# Mutating a nanobody against a DUF2283 protein

The target is a DUF2283 domain-containing protein from an Actinomycetes bacterium.

Target sequence: MTITIAGIEFDNVEYYRRGDVLSLWVGEPRKPAYDDASPEGHYLQFGEDGALIAITIVNARSIFEREGKIPITLPTHQVEATDLGAVLAAA

Starting nanobody, numbered sequentially: QVQLQESGGGLVQAGGSLRLSCAASGRTDSIYSMGWFRKAPGKEREFVAAIYLSGGSTYYADSVKGRFAFSRDNAKNTVYLQMNSLKPEDTAVYYCVASEARFFFYRLDVLYDYWGQGTQVTVSS

Predicted structure:
């Protein structure tokens, strides 16, 4: 499954229901060069070239069920991820 | 299910070394990662180290990077944490952990399904 957020194609999606954690990543799992937190508290992981390679969202279902969307602020722009509802519903 | 058994804890003087072991048993084919957390009195439980089993990538808390080294025995479902240059602040109960998540942010304790009983490490000055 591919999810596009802010022009970045995340070709991997995993929802860990027990912990309510949604992970999105690009390509094969790899060690990030560094990580950071978005203003919303989401975990962002970056490769050595500075590209965003993963987003990890704690309490993803809880946020979506309460707010109808998951706001995500990325280094170059702010987005709302409304299409993640289908992923969470399928889980 | 998966059961985790830690060993190798003990009392050591500052500057010394210990090697922790964690043996996994049961349905170990469902595990994608293993790691260590620690809990000291009066502190929150904190991430120490993890290994992603499918590629051997290792992850360390900044406080232990360069001093602790993770390894595994490919034949035994066992991981090891070599702890060198130990400091009194490393004193804690160390818990072996394992996760069924295929990808995860390794520092998140909620992603770990299985926890051992813990082994005490005490570093005296």

All structures and changes in binding here come from computation, not measurement.

## Round 1: L111I

The binder's Leu111, in the CDR3 loop, rests against target Tyr16 and Val21. Does its isomer isoleucine change anything?

Prediction: Binding is expected to stay about the same, so the starting design remains the template. Ile111 keeps only Val21, and binder Asp113 loses its hydrogen bond to Tyr16. New backbone hydrogen bonds elsewhere in CDR3 may compensate.

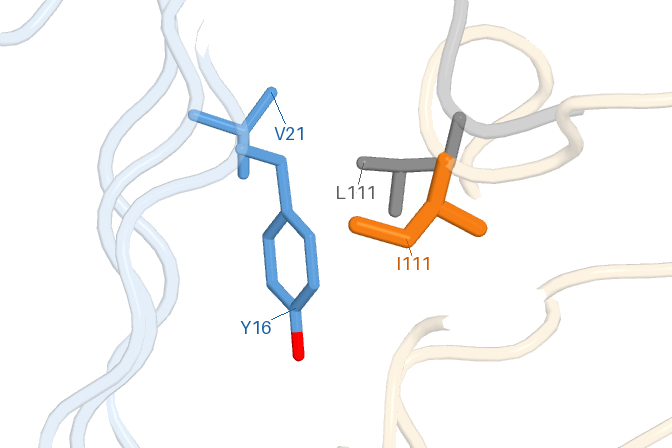
L111I beside Tyr16 and Val21, with the old side chain gray, the new one orange and target residues blue. Each close-up shows one of several predicted models, with close polar atoms joined by dashes; a bond that most other predictions lack is treated as absent in the text.

## Round 2: F104L+V110I

Binder Phe104 only grazes target Ser23, while Val110 brushes target Tyr16, Arg18, Gly19 and Val21. What comes of shrinking the first and enlarging the second?

Prediction: The pair is expected to help and becomes the template. Leu104 has no stable contact, but Ile110 packs against target Val21 and Val58, and binder Phe103 gains Ser23. The extra carbon at 110 may fill a hydrophobic gap, though neither mutation is tested alone.

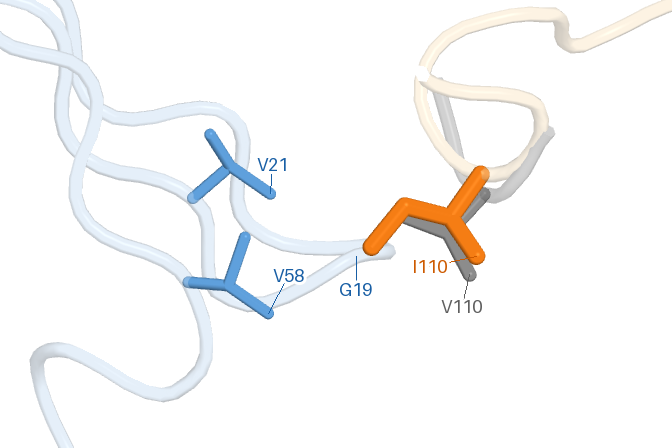
V110I with target Gly19, Val21 and Val58.

## Round 3: Y59F+F103T+L111F

Binder Tyr59, in CDR2, hydrogen-bonds to the target's Arg30 backbone and lies against Lys31 and Pro32. Phe103 covers target Ser23, Trp25, Pro29 and Ala54, and Leu111 meets Tyr16 and Val21. How does replacing all three fare?

Prediction: This variant is predicted to bind far worse, with no reliable placement on the target. The lost hydroxyl, the lost ring or crowding at 111 could each be responsible.

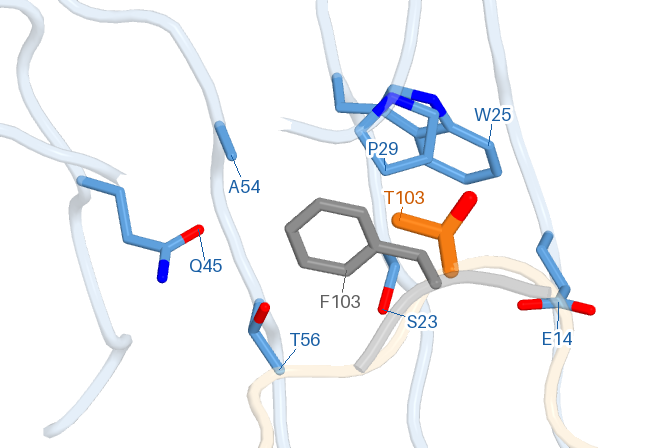
F103T overlaid on the template's pose, near target Ser23, Trp25, Pro29 and Ala54.

## Round 4: F103G+F105M

Besides its ring contacts, binder Phe103 bonds through its backbone to target Glu14. Phe105 sits on target Asp35, Tyr43, Gln45 and Thr56. What happens without these two rings?

Prediction: The change is expected to hurt, and the template stays. Gly103 keeps only the backbone bond, and Met105 keeps all but Asp35. Binder Leu104 moves onto target Trp25 and Pro29, apparently without making up the loss, while binder Tyr52 leaves Pro29.

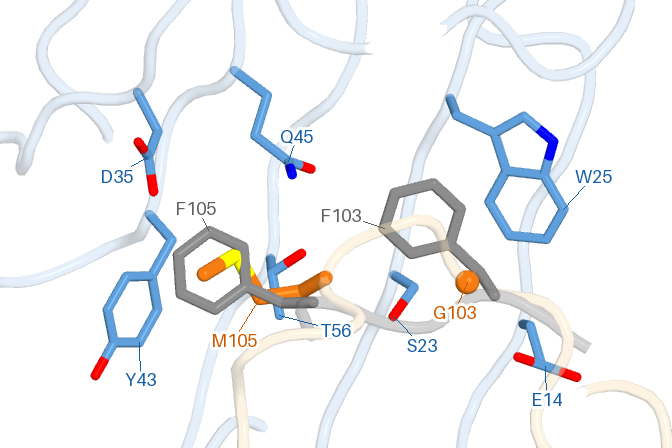
F103G+F105M with target Glu14, Trp25, Tyr43 and Gln45.

## Round 5: Y59F+L108F+L111K

Binder Tyr59 holds the target's Arg30–Pro32 loop, Leu108 touches target Val21, Tyr43 and Val58, and Leu111 shares Val21. How do two phenylalanines and a lysine suit these sites?

Prediction: Much worse binding is predicted, and no convincing complex forms. A charge beside hydrophobic Val21 is one plausible cause among the three mutations.

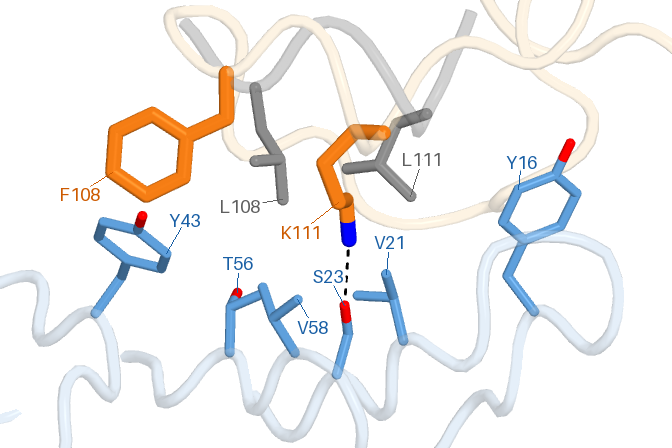
L108F+L111K near target Tyr16, Val21, Tyr43 and Val58.

## Round 6: F105K+I110W+D113E

Binder Phe105 covers the target's Tyr43 patch, and Ile110 its Val21 and Val58. Asp113 hydrogen-bonds to target Tyr16 and forms a salt bridge with Arg18. What do added charge, bulk and length bring?

Prediction: Together they are expected to hurt badly. The model cannot place the binder with confidence, so crowding by tryptophan or lost packing at 105 remains a guess.

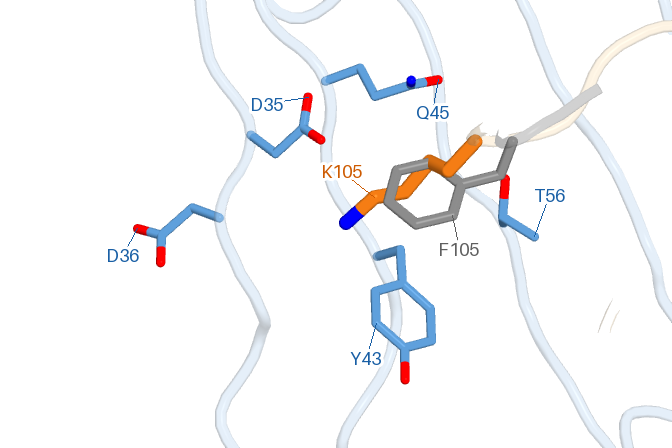
F105K near target Asp35, Tyr43, Gln45 and Thr56.

## Round 7: A101W+F105P

Binder Ala101 touches target Tyr16, and Phe105 lies across Tyr43 and its neighbours. What if they become tryptophan and proline?

Prediction: The design is predicted to bind far worse and has no dependable pose. Proline may distort CDR3, or the rigid indole may not fit.

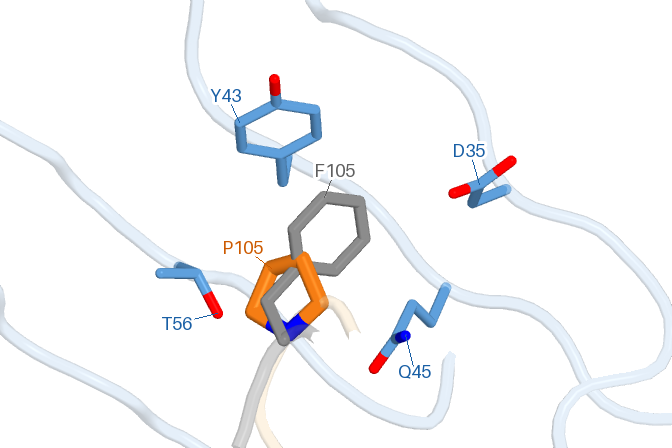
F105P with target Asp35, Tyr43, Gln45 and Thr56.

## Round 8: R102K+L111G+Y112S

Binder Arg102 pairs with target Glu14, bonds to Val13's backbone and leans on Trp25. Leu111 contacts target Tyr16 and Val21, while Tyr112 skims Tyr16. How do smaller residues compare?

Prediction: A large loss in binding is expected, with the pose left uncertain. Lysine preserves the charge, but arginine's hydrogen bonding or leucine's packing may be missed.

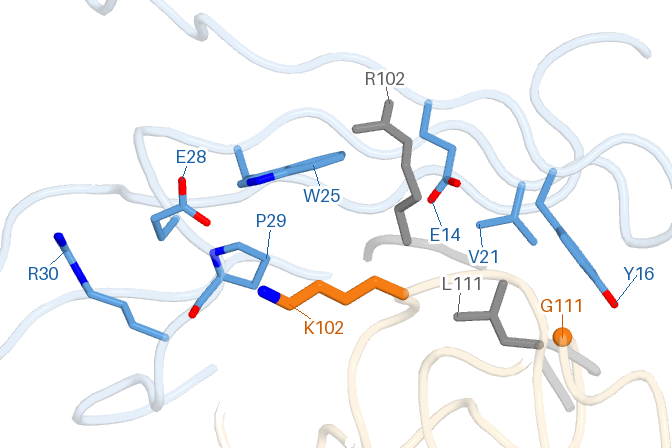
R102K+L111G overlaid on the template's pose, near target Glu14, Tyr16, Val21 and Trp25.

## Round 9: L111P

What if the only mutation puts proline in place of binder Leu111, against target Tyr16 and Val21?

Prediction: This alone is expected to hurt severely, leaving no trustworthy pose. Since isoleucine is tolerated in round 1, proline's restricted backbone or shorter reach is the likely problem.

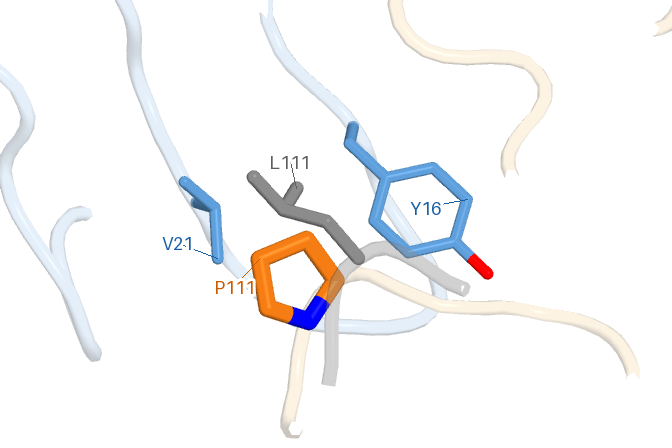
L111P beside target Tyr16 and Val21.

## Round 10: Y52V+A101S+I110V

Binder Tyr52 rests on target Pro29, Ala101 on Tyr16, and Ile110 on Val21 and Val58. What follows from changing the first two and restoring valine at 110?

Prediction: The trio is predicted to bind much worse, without a settled pose. Val110 is compatible with the starting complex, so suspicion falls more on the other two mutations.

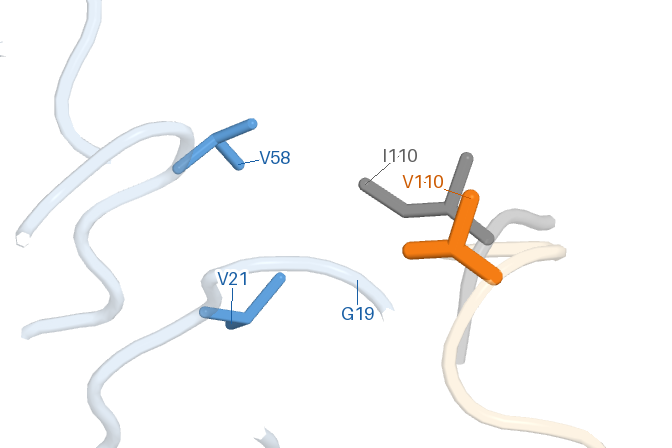
I110V with target Gly19, Val21 and Val58.

## Round 11: F103G

Binder Phe103 spans target Ser23, Trp25, Pro29 and Ala54. What does removing its side chain do when Phe105 stays?

Prediction: Worse binding is expected, and the round 2 template stands. Gly103 retains the backbone bond to target Glu14. Binder Leu104 again takes up Trp25 and Pro29, probably an incomplete substitute for the ring.

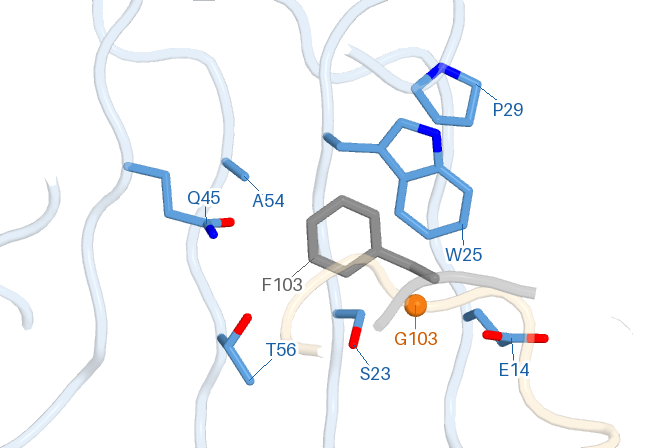
F103G with target Glu14, Ser23, Trp25, Pro29 and Ala54.

## Round 12: Y52R+F103G+F105M

Binder Tyr52 touches target Pro29, while Phe103 and Phe105 cover the Trp25 and Tyr43 patches. What happens when arginine at 52 joins round 4's mutations?

Prediction: This combination is predicted to bind better and becomes the template. Arg52 packs against Pro29, which Tyr52 loses in round 4, and binder Thr58 gains a backbone hydrogen bond to target Lys31. Leu104 covers Trp25 and Pro29, and Met105 holds the Tyr43 patch. Only Y52R separates the two variants, so it earns the credit in this background, perhaps by seating CDR2 against the target loop.

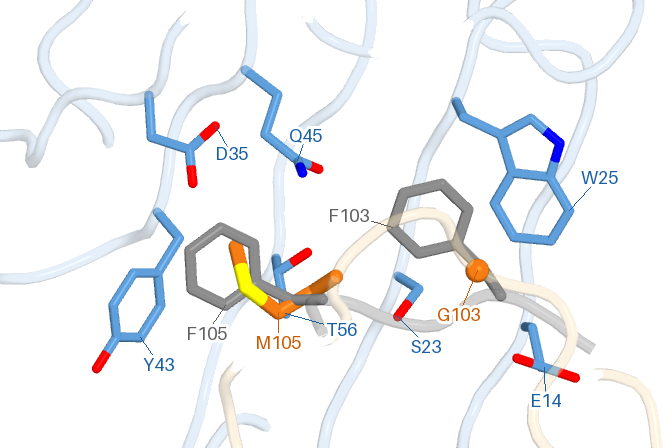
F103G+F105M with target Glu14, Trp25, Tyr43 and Gln45.

## Round 13: R102Q

Binder Arg102 now lies against target Glu14 and Trp25, with a backbone bond to Glu14. Does its charge matter?

Prediction: Little change in binding is expected, and the template keeps arginine. Gln102 preserves the backbone bond and the Trp25 contact, suggesting that these count for more than charge.

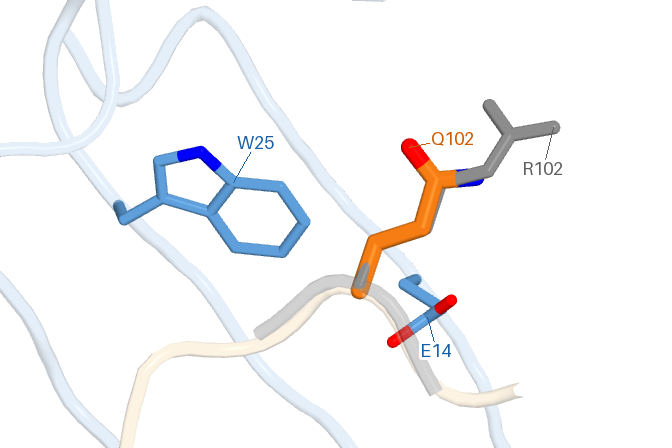
R102Q beside target Glu14 and Trp25.

## Round 14: Y59P+R102S

Binder Tyr59 packs against target Lys31 and Pro32, and Arg102 against Glu14 and Trp25. How do proline and serine fare?

Prediction: They are expected to hurt greatly. Ser102 adds a hydrogen bond to Glu14 but leaves Trp25, Pro59 makes no lasting contact, and binder Thr58 loses its bond. Lost packing at either site could explain the result.

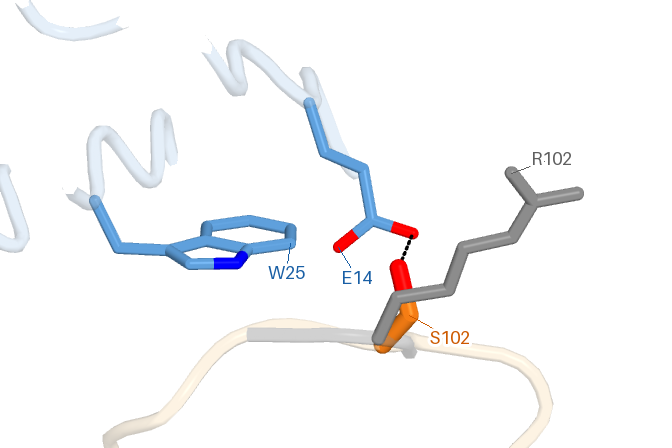
R102S beside target Glu14 and Trp25.

## Round 15: A101R

Binder Ala101 now only just reaches target Glu14 and Tyr16. What does a long, positive side chain do here?

Prediction: The mutation is expected to help and joins the template. Arg101 forms a salt bridge with Glu14 and lies against Tyr16. This likely outweighs the packing lost by binder Arg102, Leu111 and Asp113.

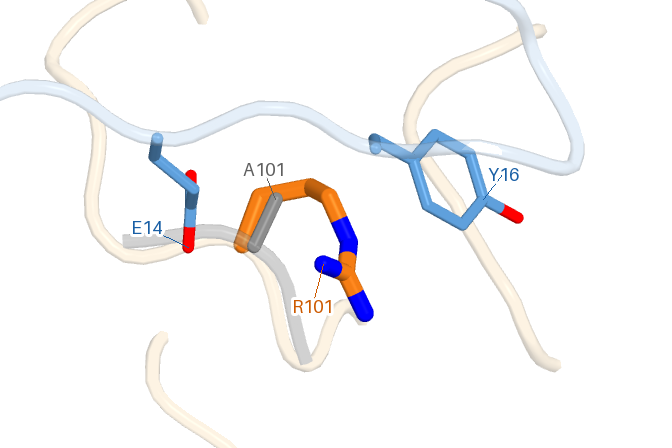
A101R beside target Glu14 and Tyr16.

## Round 16: M105N+Y106I

Binder Met105 contacts target Tyr43, Gln45 and Thr56, whereas Tyr106 has no regular partner. What do asparagine and isoleucine change?

Prediction: Predicted binding is about level, so the template stays. Asn105 keeps Thr56 and makes a backbone hydrogen bond to Gln45, possibly offsetting lost packing. Ile106 also lacks a partner.

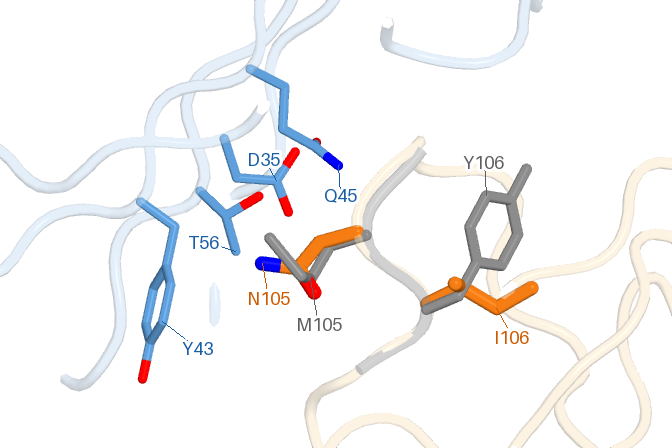
M105N+Y106I near target Tyr43, Gln45 and Thr56.

## Round 17: L108F+I110N

In this template, binder Leu108 touches target Tyr43, and Ile110 touches Gly19. How do a ring and an amide compare?

Prediction: The variant is predicted to bind far worse. Phe108 still meets Tyr43, and Asn110 hydrogen-bonds to Gly19's backbone, so the contacts do not explain the drop.

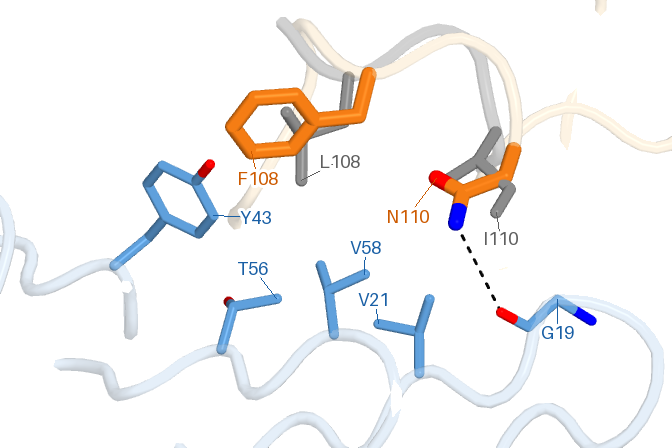
L108F+I110N with target Gly19, Val21 and Tyr43.

## Round 18: R52I

Binder Arg52 lies against target Pro29. What does hydrophobic isoleucine do there?

Prediction: It is expected to hurt sharply. Ile52 has no persistent target contact, probably because its shorter, branched side chain cannot reach Pro29.

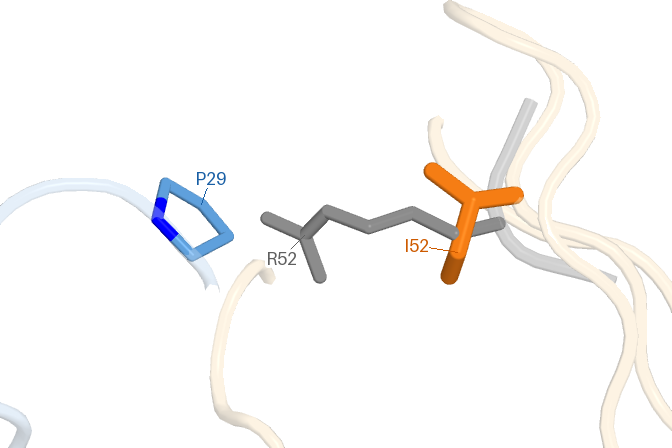
R52I near target Pro29.

## Round 19: R107N+I110Y

Binder Arg107 forms a salt bridge with target Asp35, and Ile110 sits on Gly19. What results from removing the charge and adding a ring?

Prediction: Far worse binding is predicted. Tyr110 reaches target Val21 and Val58, but Asn107 loses Asp35. The missing salt bridge is a likely cost, though tyrosine's bulk may contribute.

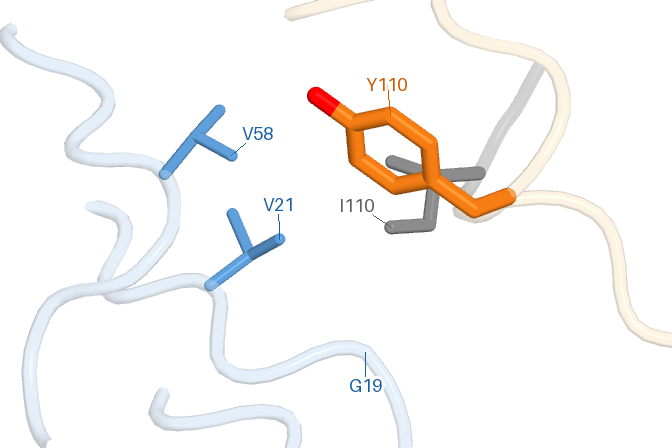
I110Y with target Gly19, Val21 and Val58.

## What the target wants from a binder

The best design is the round 15 template, Y52R+A101R+F103G+F104L+F105M+V110I. It is predicted to bind far better than the start, with a confidently modelled interface.

Final sequence: QVQLQESGGGLVQAGGSLRLSCAASGRTDSIYSMGWFRKAPGKEREFVAAIRLSGGSTYYADSVKGRFAFSRDNAKNTVYLQMNSLKPEDTAVYYCVASERRGLMYRLDILYDYWGQGTQVTVSS

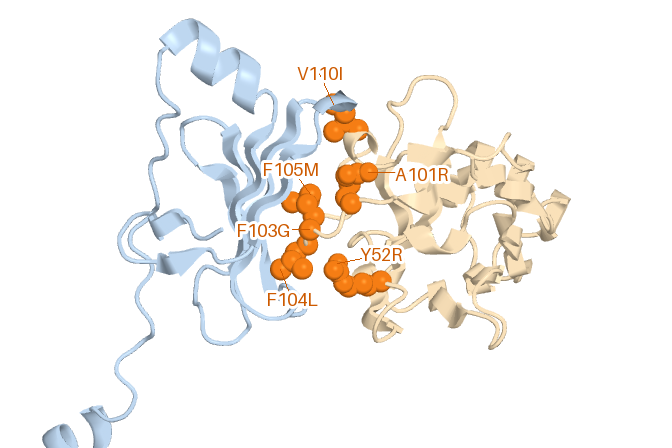
The final complex, with the target pale blue, the binder pale orange and mutated side chains as orange spheres.

In CDR2, the predictions favor long Arg52 and aromatic Tyr59 against the target's Pro29–Pro32 loop, supported by Thr58's backbone. In CDR3, they favor arginines at 101 and 107 opposite target Glu14 and Asp35, with Asp113 hydrogen-bonding to Tyr16. Position 102 accepts arginine or glutamine, both of which reach target Trp25.

Medium-sized aliphatic residues supply much of the packing: binder Leu104 on target Trp25, Pro29, Ile53 and Ala54, Leu108 on Tyr43, Ile110 on Gly19, and Leu111 on Vаl21. Methionine or asparagine can serve at 105.

The predictions argue against proline at 111, isoleucine at 52, and glycine at 103 without Arg52. Aromatics at 108, 110 or 111, polar residues at 110 or 111, and prolines at 59 or 105 also look unfavorable, though they are tested only alongside other mutations.